Q: The target is the rod shape-determining protein RodA from Pseudomonadota: MSYVAEIFGLQTPTLKLLTLFIVFFGLYGCSQEKQPGLFFKNVKDGDVLSSPINLEFGVEGFELAPSGSIGERVGHHHLLVNCDSIMNGLVIPRDVNHIHFGNGETKGTIELEAGSYLLALQFADGTHRSFGEKMSESTEITVK

The starting design is a 63-residue minibinder: QKILVLPELFSKGGEITIKEFVDYFEENEPDFLEKIKDKIAKQNSEYISNEIIDLYIEYLKSQ

Predicted complex (target, then binder):
């Protein structure tokens, strides 16, 4: 009797405590706070790609809307090629290295020659003023 | 939240010329243009400044 109780006695109370800890830690992990930010959905650092390159963009904490839309944390995507983030409040240039997705697009296709590139997403308001580094995300890629 | 939608002119952002801006507001909102005429006169660029854009956004909010 005591030998069986000794073998399994620790498991029953320890298992309940372990299950409670797992559920408790699981709840904290599952309810991880969303931070404002941008991300590429389908590209990561060190990826080797071929043109045409299909990019998909994600955003958290800000509302996606077309250019011309003004509101709290409201903006749209820009793709920067070999450019770092644009300082908060500065207007994003319009050129071959600063591509505006002014209809609120979440996808884009680009053509790049073979080489190494820094790709960056930059969020900007309805007048194309950057939300700065905290609403920017970059990745390094190689085009073959 | 309430989202303001700016006129199509503002799709150009920092590439809006003073001439385009004045022509648009003379036709469409001359009272606003009159309120900011001194700031327009002090622009030292071919293009309107962020200050002017913000004045219009604040004007819309006050309506």
């Amino acid at each position: 009797m005591s030998y069986v109780a000794e073998i399994f006695g620790l498991q029953t109370p320890t298992l309940k405590l372990l299950t409670l800890f797992i559920v408790f830690f699981g709840l904290y992990g599952c309810s991880q706070e969303k931070q404002p930010g941008l991300f590429f959905k389908n590209v990561k650092d060190g990826d080797v790609l071929s043109s045409p390159i299909n990019l998909e963009f994600g955003v958290e904490g800000f509302e996606l809307a077309p250019s011309g839309s003004i509101g709290e944390r409201v903006g749209h995507h820009h793709l920067l090629v070999n450019c770092d983030s644009i300082m908060n409040g500065l207007v994003i240039p319009r050129d071959v290295n600063h591509i505006h997705f002014g209809n609120g697009e979440t996808k884009g296709t680009i053509e790049l020659e073979a080489g190494s590139y820094l790709l960056a997403l930059q969020f900007a308001d309805g007048t194309h003023r950057s939300f700065g580094e905290k609403m920017s995300e970059s990745t390094e890629i190689t085009v073959k | 939240q309430k989202i303001l939608v700016l006129p199509e002119l503002f799709s150009k952002g920092g590439e809006i010329t003073i001439k385009e801006f004045v022509d648009y507001f003379e036709e469409n909102e001359p009272d606003f243009l009159e309120k900011i005429k001194d700031k327009i006169a002090k622009q030292n660029s071919e293009y309107i400044s962020n200050e002017i854009i913000d004045l219009y956004i604040e004007y819309l909010k006050s309506q």

Where do they meet?

A: Mostly on target loops, around S67 to V74, G89 to R94 and G126 to T127, with nearby strand residues such as H128 and R129. The binder uses its first strand, the following loop and its third helix. Residues numbered below 60 here are the binder's, and the rest are the target's. All structures and changes in binding are predictions, not measurements. Each trial modifies the template, the best design so far.

Q: Trial 1 makes I3Y, V5R and L6N. I3 packs against target S69 and V74, V5 grazes G68, and L6 rests on G68 and I70, with a backbone hydrogen bond to G68. How do you rate them?

A: Very harmful, by prediction. No reliable bound structure emerges. A polar asparagine may cover I70 poorly, though any of the three could be responsible.

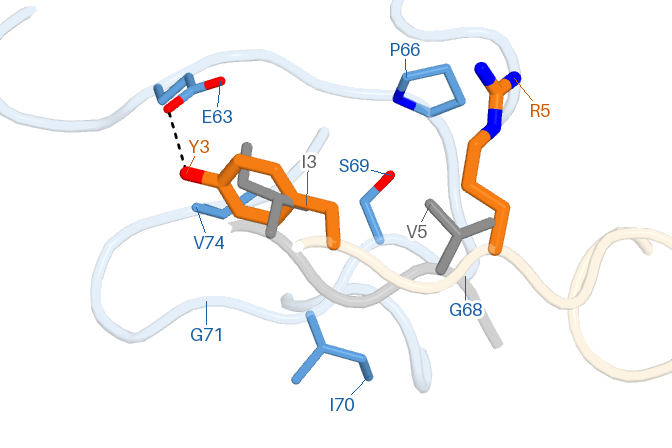
I3Y and V5R near target G68, S69 and V74, with old side chains gray, new ones orange and target residues blue. In every panel, a dashed line is a polar contact in that particular model; the text goes by what most predictions agree on, which may be fewer bonds.

Q: Trial 2 makes I3M, S11W and I57V. Besides I3's packing, S11's backbone bonds to R94 and H128, and I57 leans on I70. Is binding up, down or flat?

A: Far down in the prediction, with no dependable placement. Tryptophan may crowd the loop, and the shorter valine may fall short of I70.

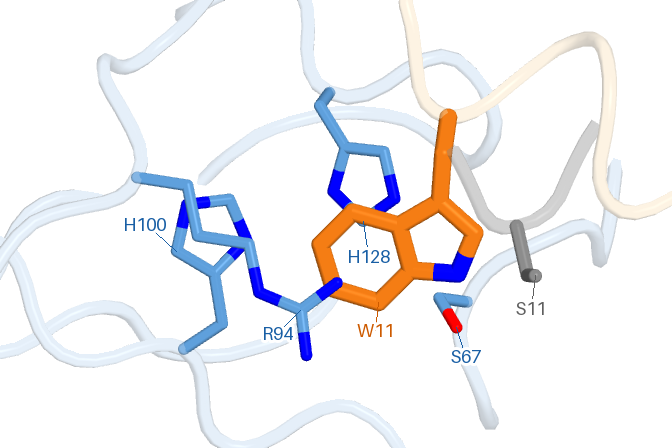
S11W beside target S67, R94 and H128.

Q: Trial 3 makes E8P, at a loop residue without lasting target contact. How does it fare?

A: About equally, as modelled, so the template stays. Proline makes no lasting contact either, and the loop apparently tolerates its rigidity.

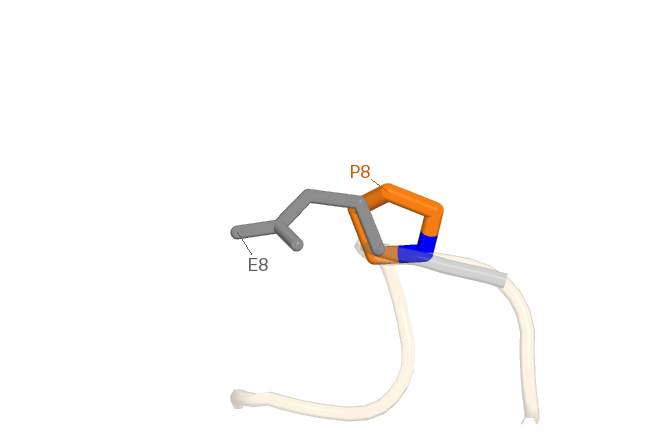
E8P, with no target residue close enough to draw.

Q: Trial 4 makes V5H, F10N and S11R. V5 skims G68, F10 brushes G126 to H128, and S11 bonds to R94 and H128. How does recognition change?

A: Predicted recognition worsens sharply, leaving no trustworthy complex. Losing the aromatic ring, or bringing a positive charge near R94, might unsettle the loop.

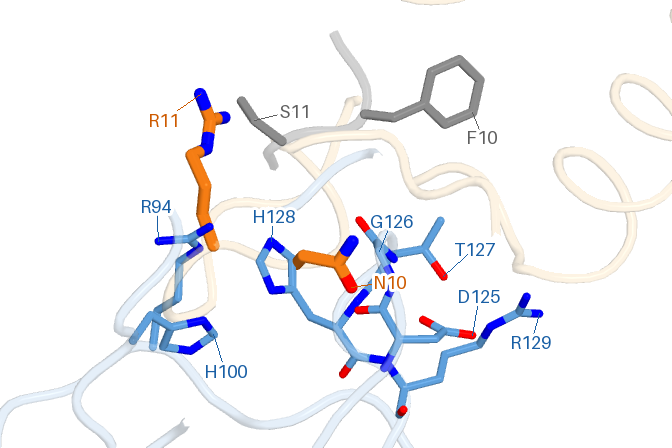
S11R and F10N, laid onto the earlier pose, near target R94, T127 and H128.

Q: Trial 5 makes G14P, where glycine only grazes V91 and T127. Claim: this variant binds better. Agree or disagree?

A: Agree, it is predicted to bind better, and it becomes the template. P14 packs against R94, K12's backbone gains a bond to R94, and S11 settles against S67. Proline probably adds contact surface while steadying the loop.

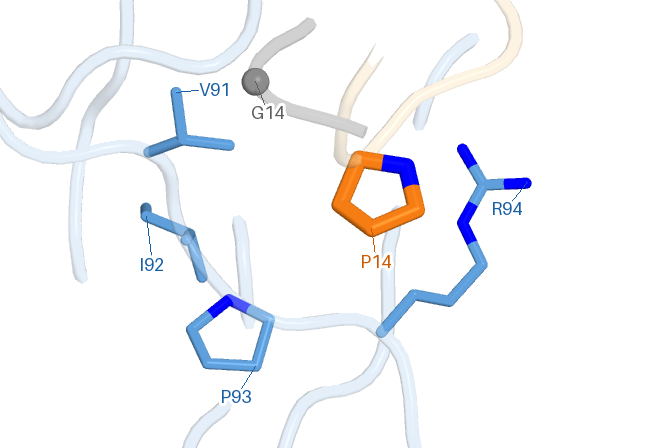
G14P near target V91 and R94, with the old binder laid onto the new pose.

Q: Trial 6 makes L4T, L6A and P14L. L4 and L6 pair their backbones with I70 and G68, L6 also covers both, and P14 meets R94. Tighter or looser?

A: Much looser, the prediction says, and without a credible fit. Threonine and alanine can still form backbone bonds, so lost hydrophobic bulk is a plausible cause, as is losing proline.

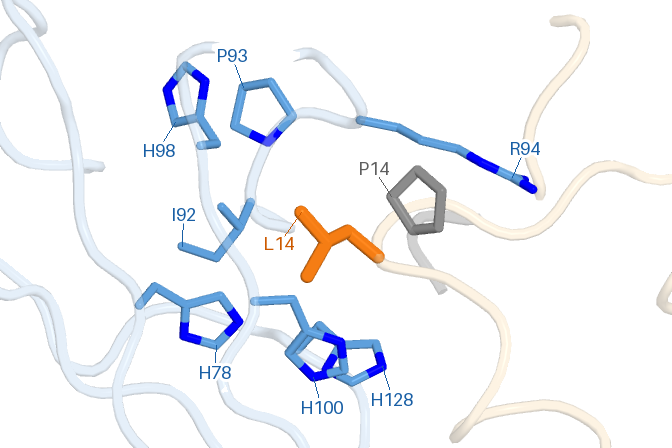
P14L near target I92, R94 and H128.

Q: Trial 7 makes S11E, G13D and N50D. In the current template, S11's backbone bonds to S67 and H128 and G13's to H128, while N50 bonds to G89's backbone and packs against R129. Your rating?

A: Strongly harmful, as computed. D13 gains a salt bridge to R94, but the hydrogen bonds at all three positions disappear, as does K12's to R94. One charge pair apparently cannot replace that network.

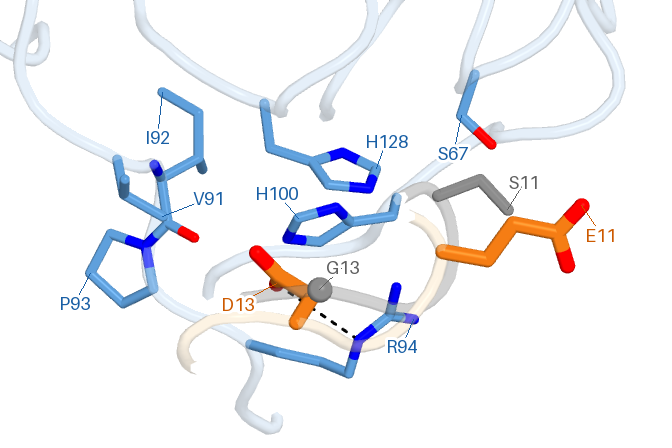
S11E and G13D near target S67, R94 and H128.

Q: Trial 8 makes L4Y, I53A and I57L. L4 pairs with I70, I53 sits against T127, and I57 against I70. Which way does binding go?

A: Steeply down, by prediction, with no convincing docked structure. Alanine may leave a gap at T127, while tyrosine and leucine may fit poorly around I70.

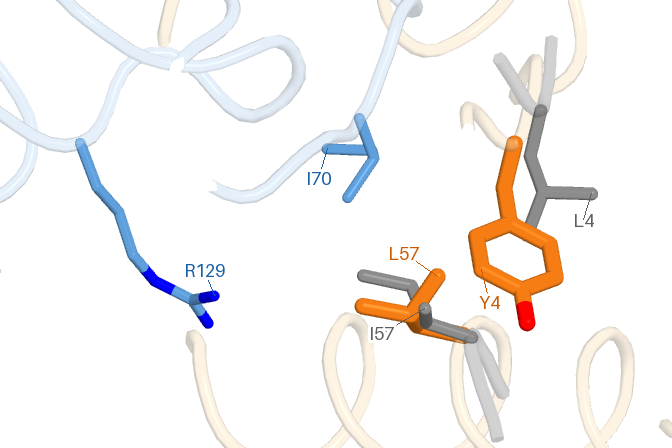
L4Y and I57L near target I70 and R129.

Q: Trial 9 makes Q1R. Q1 hydrogen-bonds to E63 and E72's backbone, and lies against G71 and E72. How does this variant compare?

A: It is predicted to fare far worse. Despite the nearby glutamates, R1 holds no stable contact. P14 and E15 gain packing, but S11's bond to H128 and K12's to R94 vanish. Glutamine seems to pin the binder's end through a fit that opposite charge cannot reproduce.

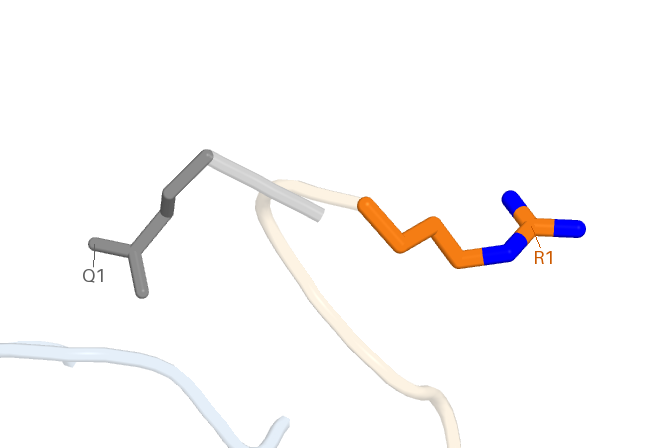
Q1R, with the old binder laid onto the new pose and no target residue close enough to draw.

Q: Trial 10 makes L4A, S11P and N50S. The old residues hydrogen-bond to I70, to S67 and H128, and to G89, respectively. What happens to recognition?

A: Modelled recognition deteriorates badly, and the binder finds no reliable position. Proline lacks a backbone NH to donate, and the other substitutions shorten side chains, so several causes are possible.

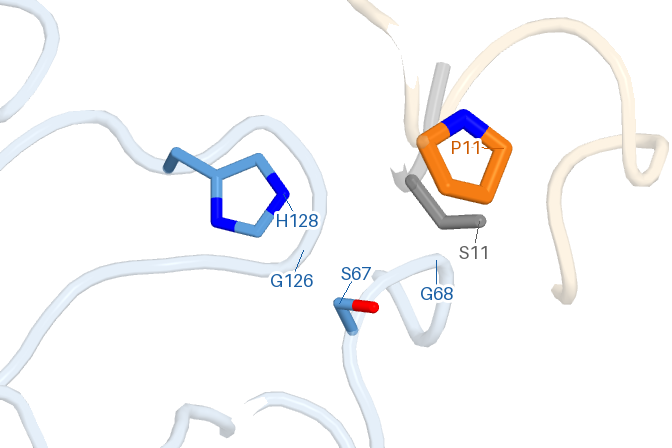
S11P near target S67 and H128.

Q: Trial 11 makes L4I, V5E and E15R. L4 pairs with I70, V5 hardly reaches G68, and E15 now packs against V91. Would you agree that this binds better?

A: Yes, predicted binding improves, and all three enter the template. I4 keeps the backbone bond, R15 keeps the V91 contact, and E5 packs against and hydrogen-bonds to S69. That new bond may help, as may isoleucine's preference for strands, but neither is tested alone.

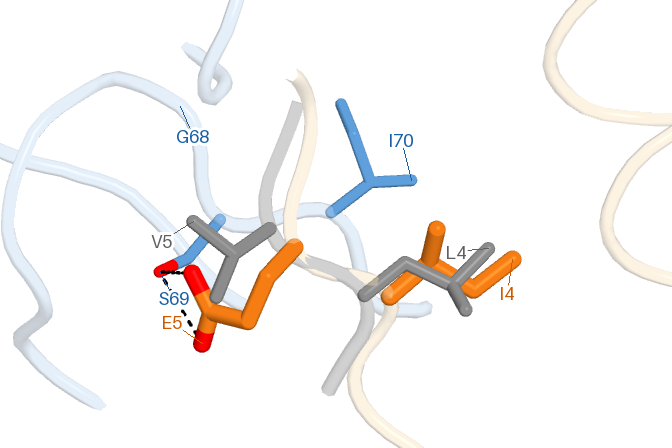
L4I and V5E beside target G68, S69 and I70.

Q: Trial 12 makes S11Q, P14G and E34D. S11 bonds to S67 and H128, P14 rests on R94, and E34, in the second helix, has no regular target contact. Is it tighter or looser?

A: Neither; predicted affinity roughly matches the template, which stays. Q11 keeps only the S67 bond, G14 makes glancing contacts, and D34 remains uninvolved. New backbone bonds from K12 to H100 and G13 to H128 may offset lost packing, including F10's on T127.

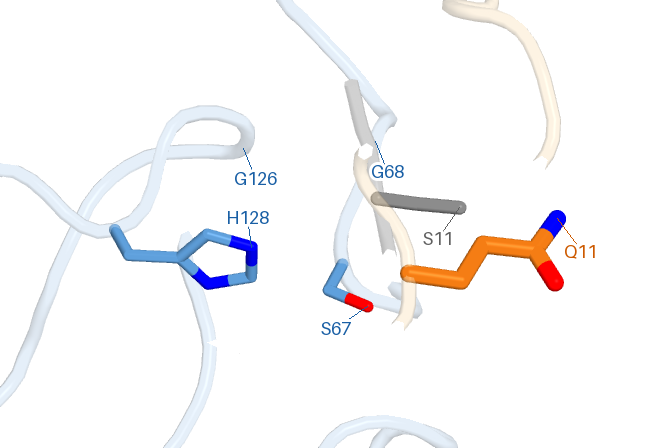
S11Q near target S67 and H128.

Q: Trial 13 makes G13S, P14G and I36V. G13 now just brushes R94 and H128, P14 packs against R94, and I36 has no persistent target contact. How would you rate these?

A: Beneficial, by prediction, and all are carried forward. S13 packs against H100 and H128, G14 touches only lightly, and V36 stays clear. K12's backbone takes over S11's bond to H128, although K12 now lies near the like-charged R94. Serine may fill space that glycine left empty, but nothing isolates it. Proline's earlier advantage seems to depend on its neighbours.

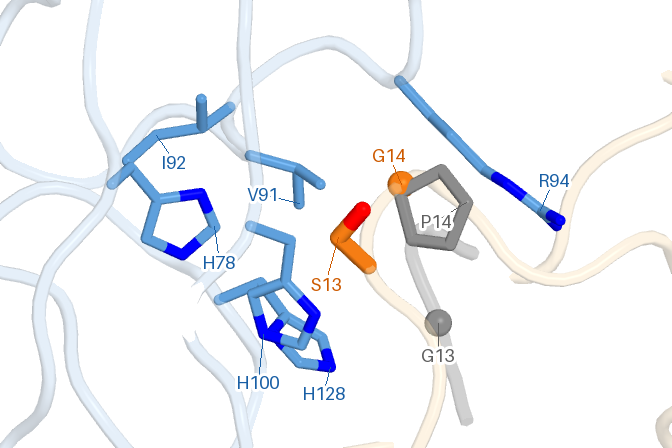
P14G and G13S near target R94, H100 and H128.

Q: Trial 14 makes E5S, F10I and N50Y. E5 bonds to S69. F10 packs against T127, its backbone bonding to S67 and H128. N50 holds G89 and R129. Up, down or flat?

A: Predicted binding falls a long way. S5 loses S69, and I10 only skims H128. Y50 packs against V91 and R129 and bonds to T127's backbone, but gives up G89. The strand and loop losses probably outweigh tyrosine's gains.

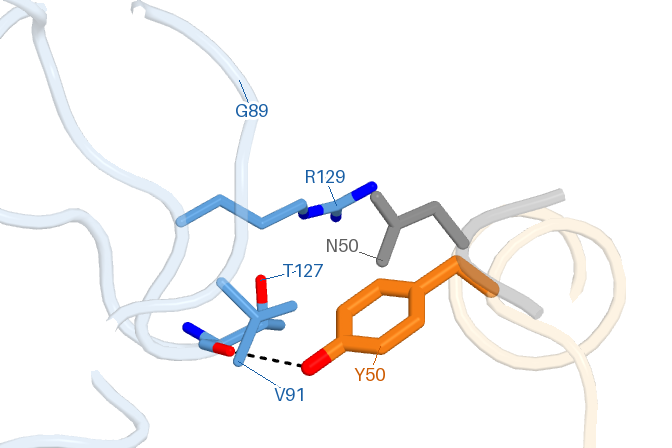
N50Y among target G89, V91, T127 and R129.

Q: Trial 15 makes E5Y, F10L and D54S. E5 holds S69, F10 lies on T127, and D54 forms a salt bridge with R129. How does it do?

A: Far worse, as modelled, with no dependable bound arrangement. Serine cannot form that salt bridge, and leucine may not replace the flat ring, though their effects cannot be separated from E5Y's.

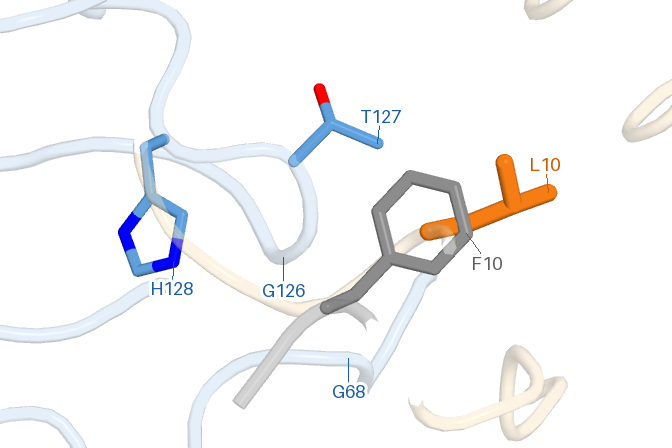
F10L near target G126, T127 and H128.

Q: Trial 16 makes Q1E, L6A and S13R. Q1 sits against G71 and E72, L6 against G68 and I70, and S13 against H100 and H128. How is recognition altered?

A: It is predicted to worsen greatly, with no credible complex. Glutamate may repel E72, alanine may uncover I70, and arginine may crowd the histidines.

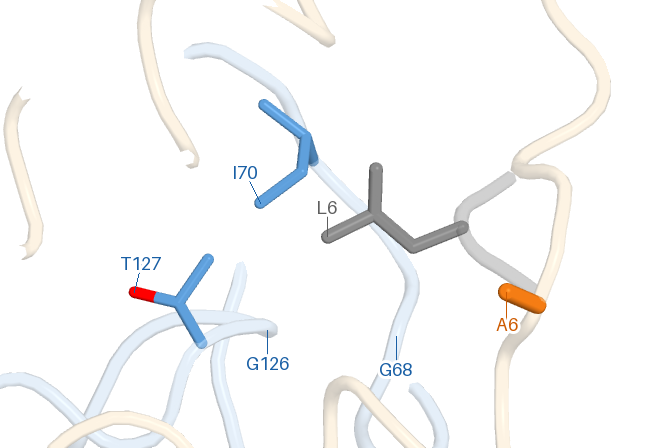
L6A, laid onto the earlier pose, near target G68 and I70.

Q: Which design is best overall?

A: The one from trial 13, predicted to bind far better than the start, with a confidently modelled interface. It carries L4I, V5E, G13S, E15R and I36V: QKIIELPELFSKSGRITIKEFVDYFEENEPDFLEKVKDKIAKQNSEYISNEIIDLYIEYLKSQ

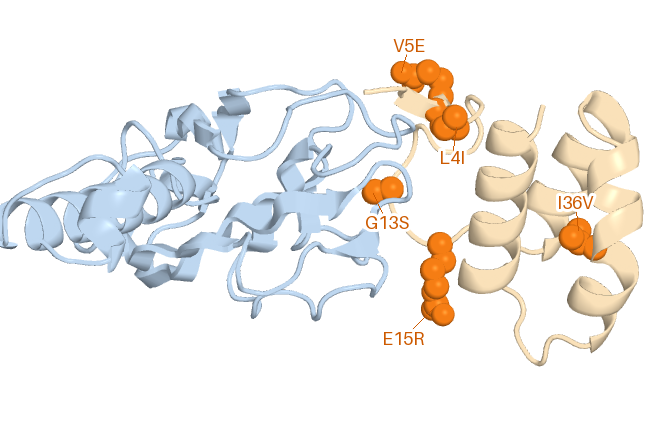
The final complex, with the target pale blue, the binder pale orange and side chains that differ from the start as orange spheres.

Q: What does this target want from a binder?

A: The predictions favor backbone pairing from binder positions 4 and 6 to target I70 and G68, with aliphatic side chains there and at 3, glutamine at 1, and glutamate at 5 reaching S69. In the loop, they favor phenylalanine at 10 against T127, backbone bonds to S67 and H128, and a small serine at 13 against H100 and H128. On the helix, they favor N50 bonding to G89, isoleucines at 53 and 57 against T127 and I70, and aspartate at 54 pairing with R129.

They disfavor arginine at 1, shrinking the hydrophobic contacts, tryptophan, arginine or proline at 11, and trading backbone bonds for a charge pair. Only the preference for glutamine over arginine at 1 is isolated; the others are inferred from grouped substitutions and the modelled contacts.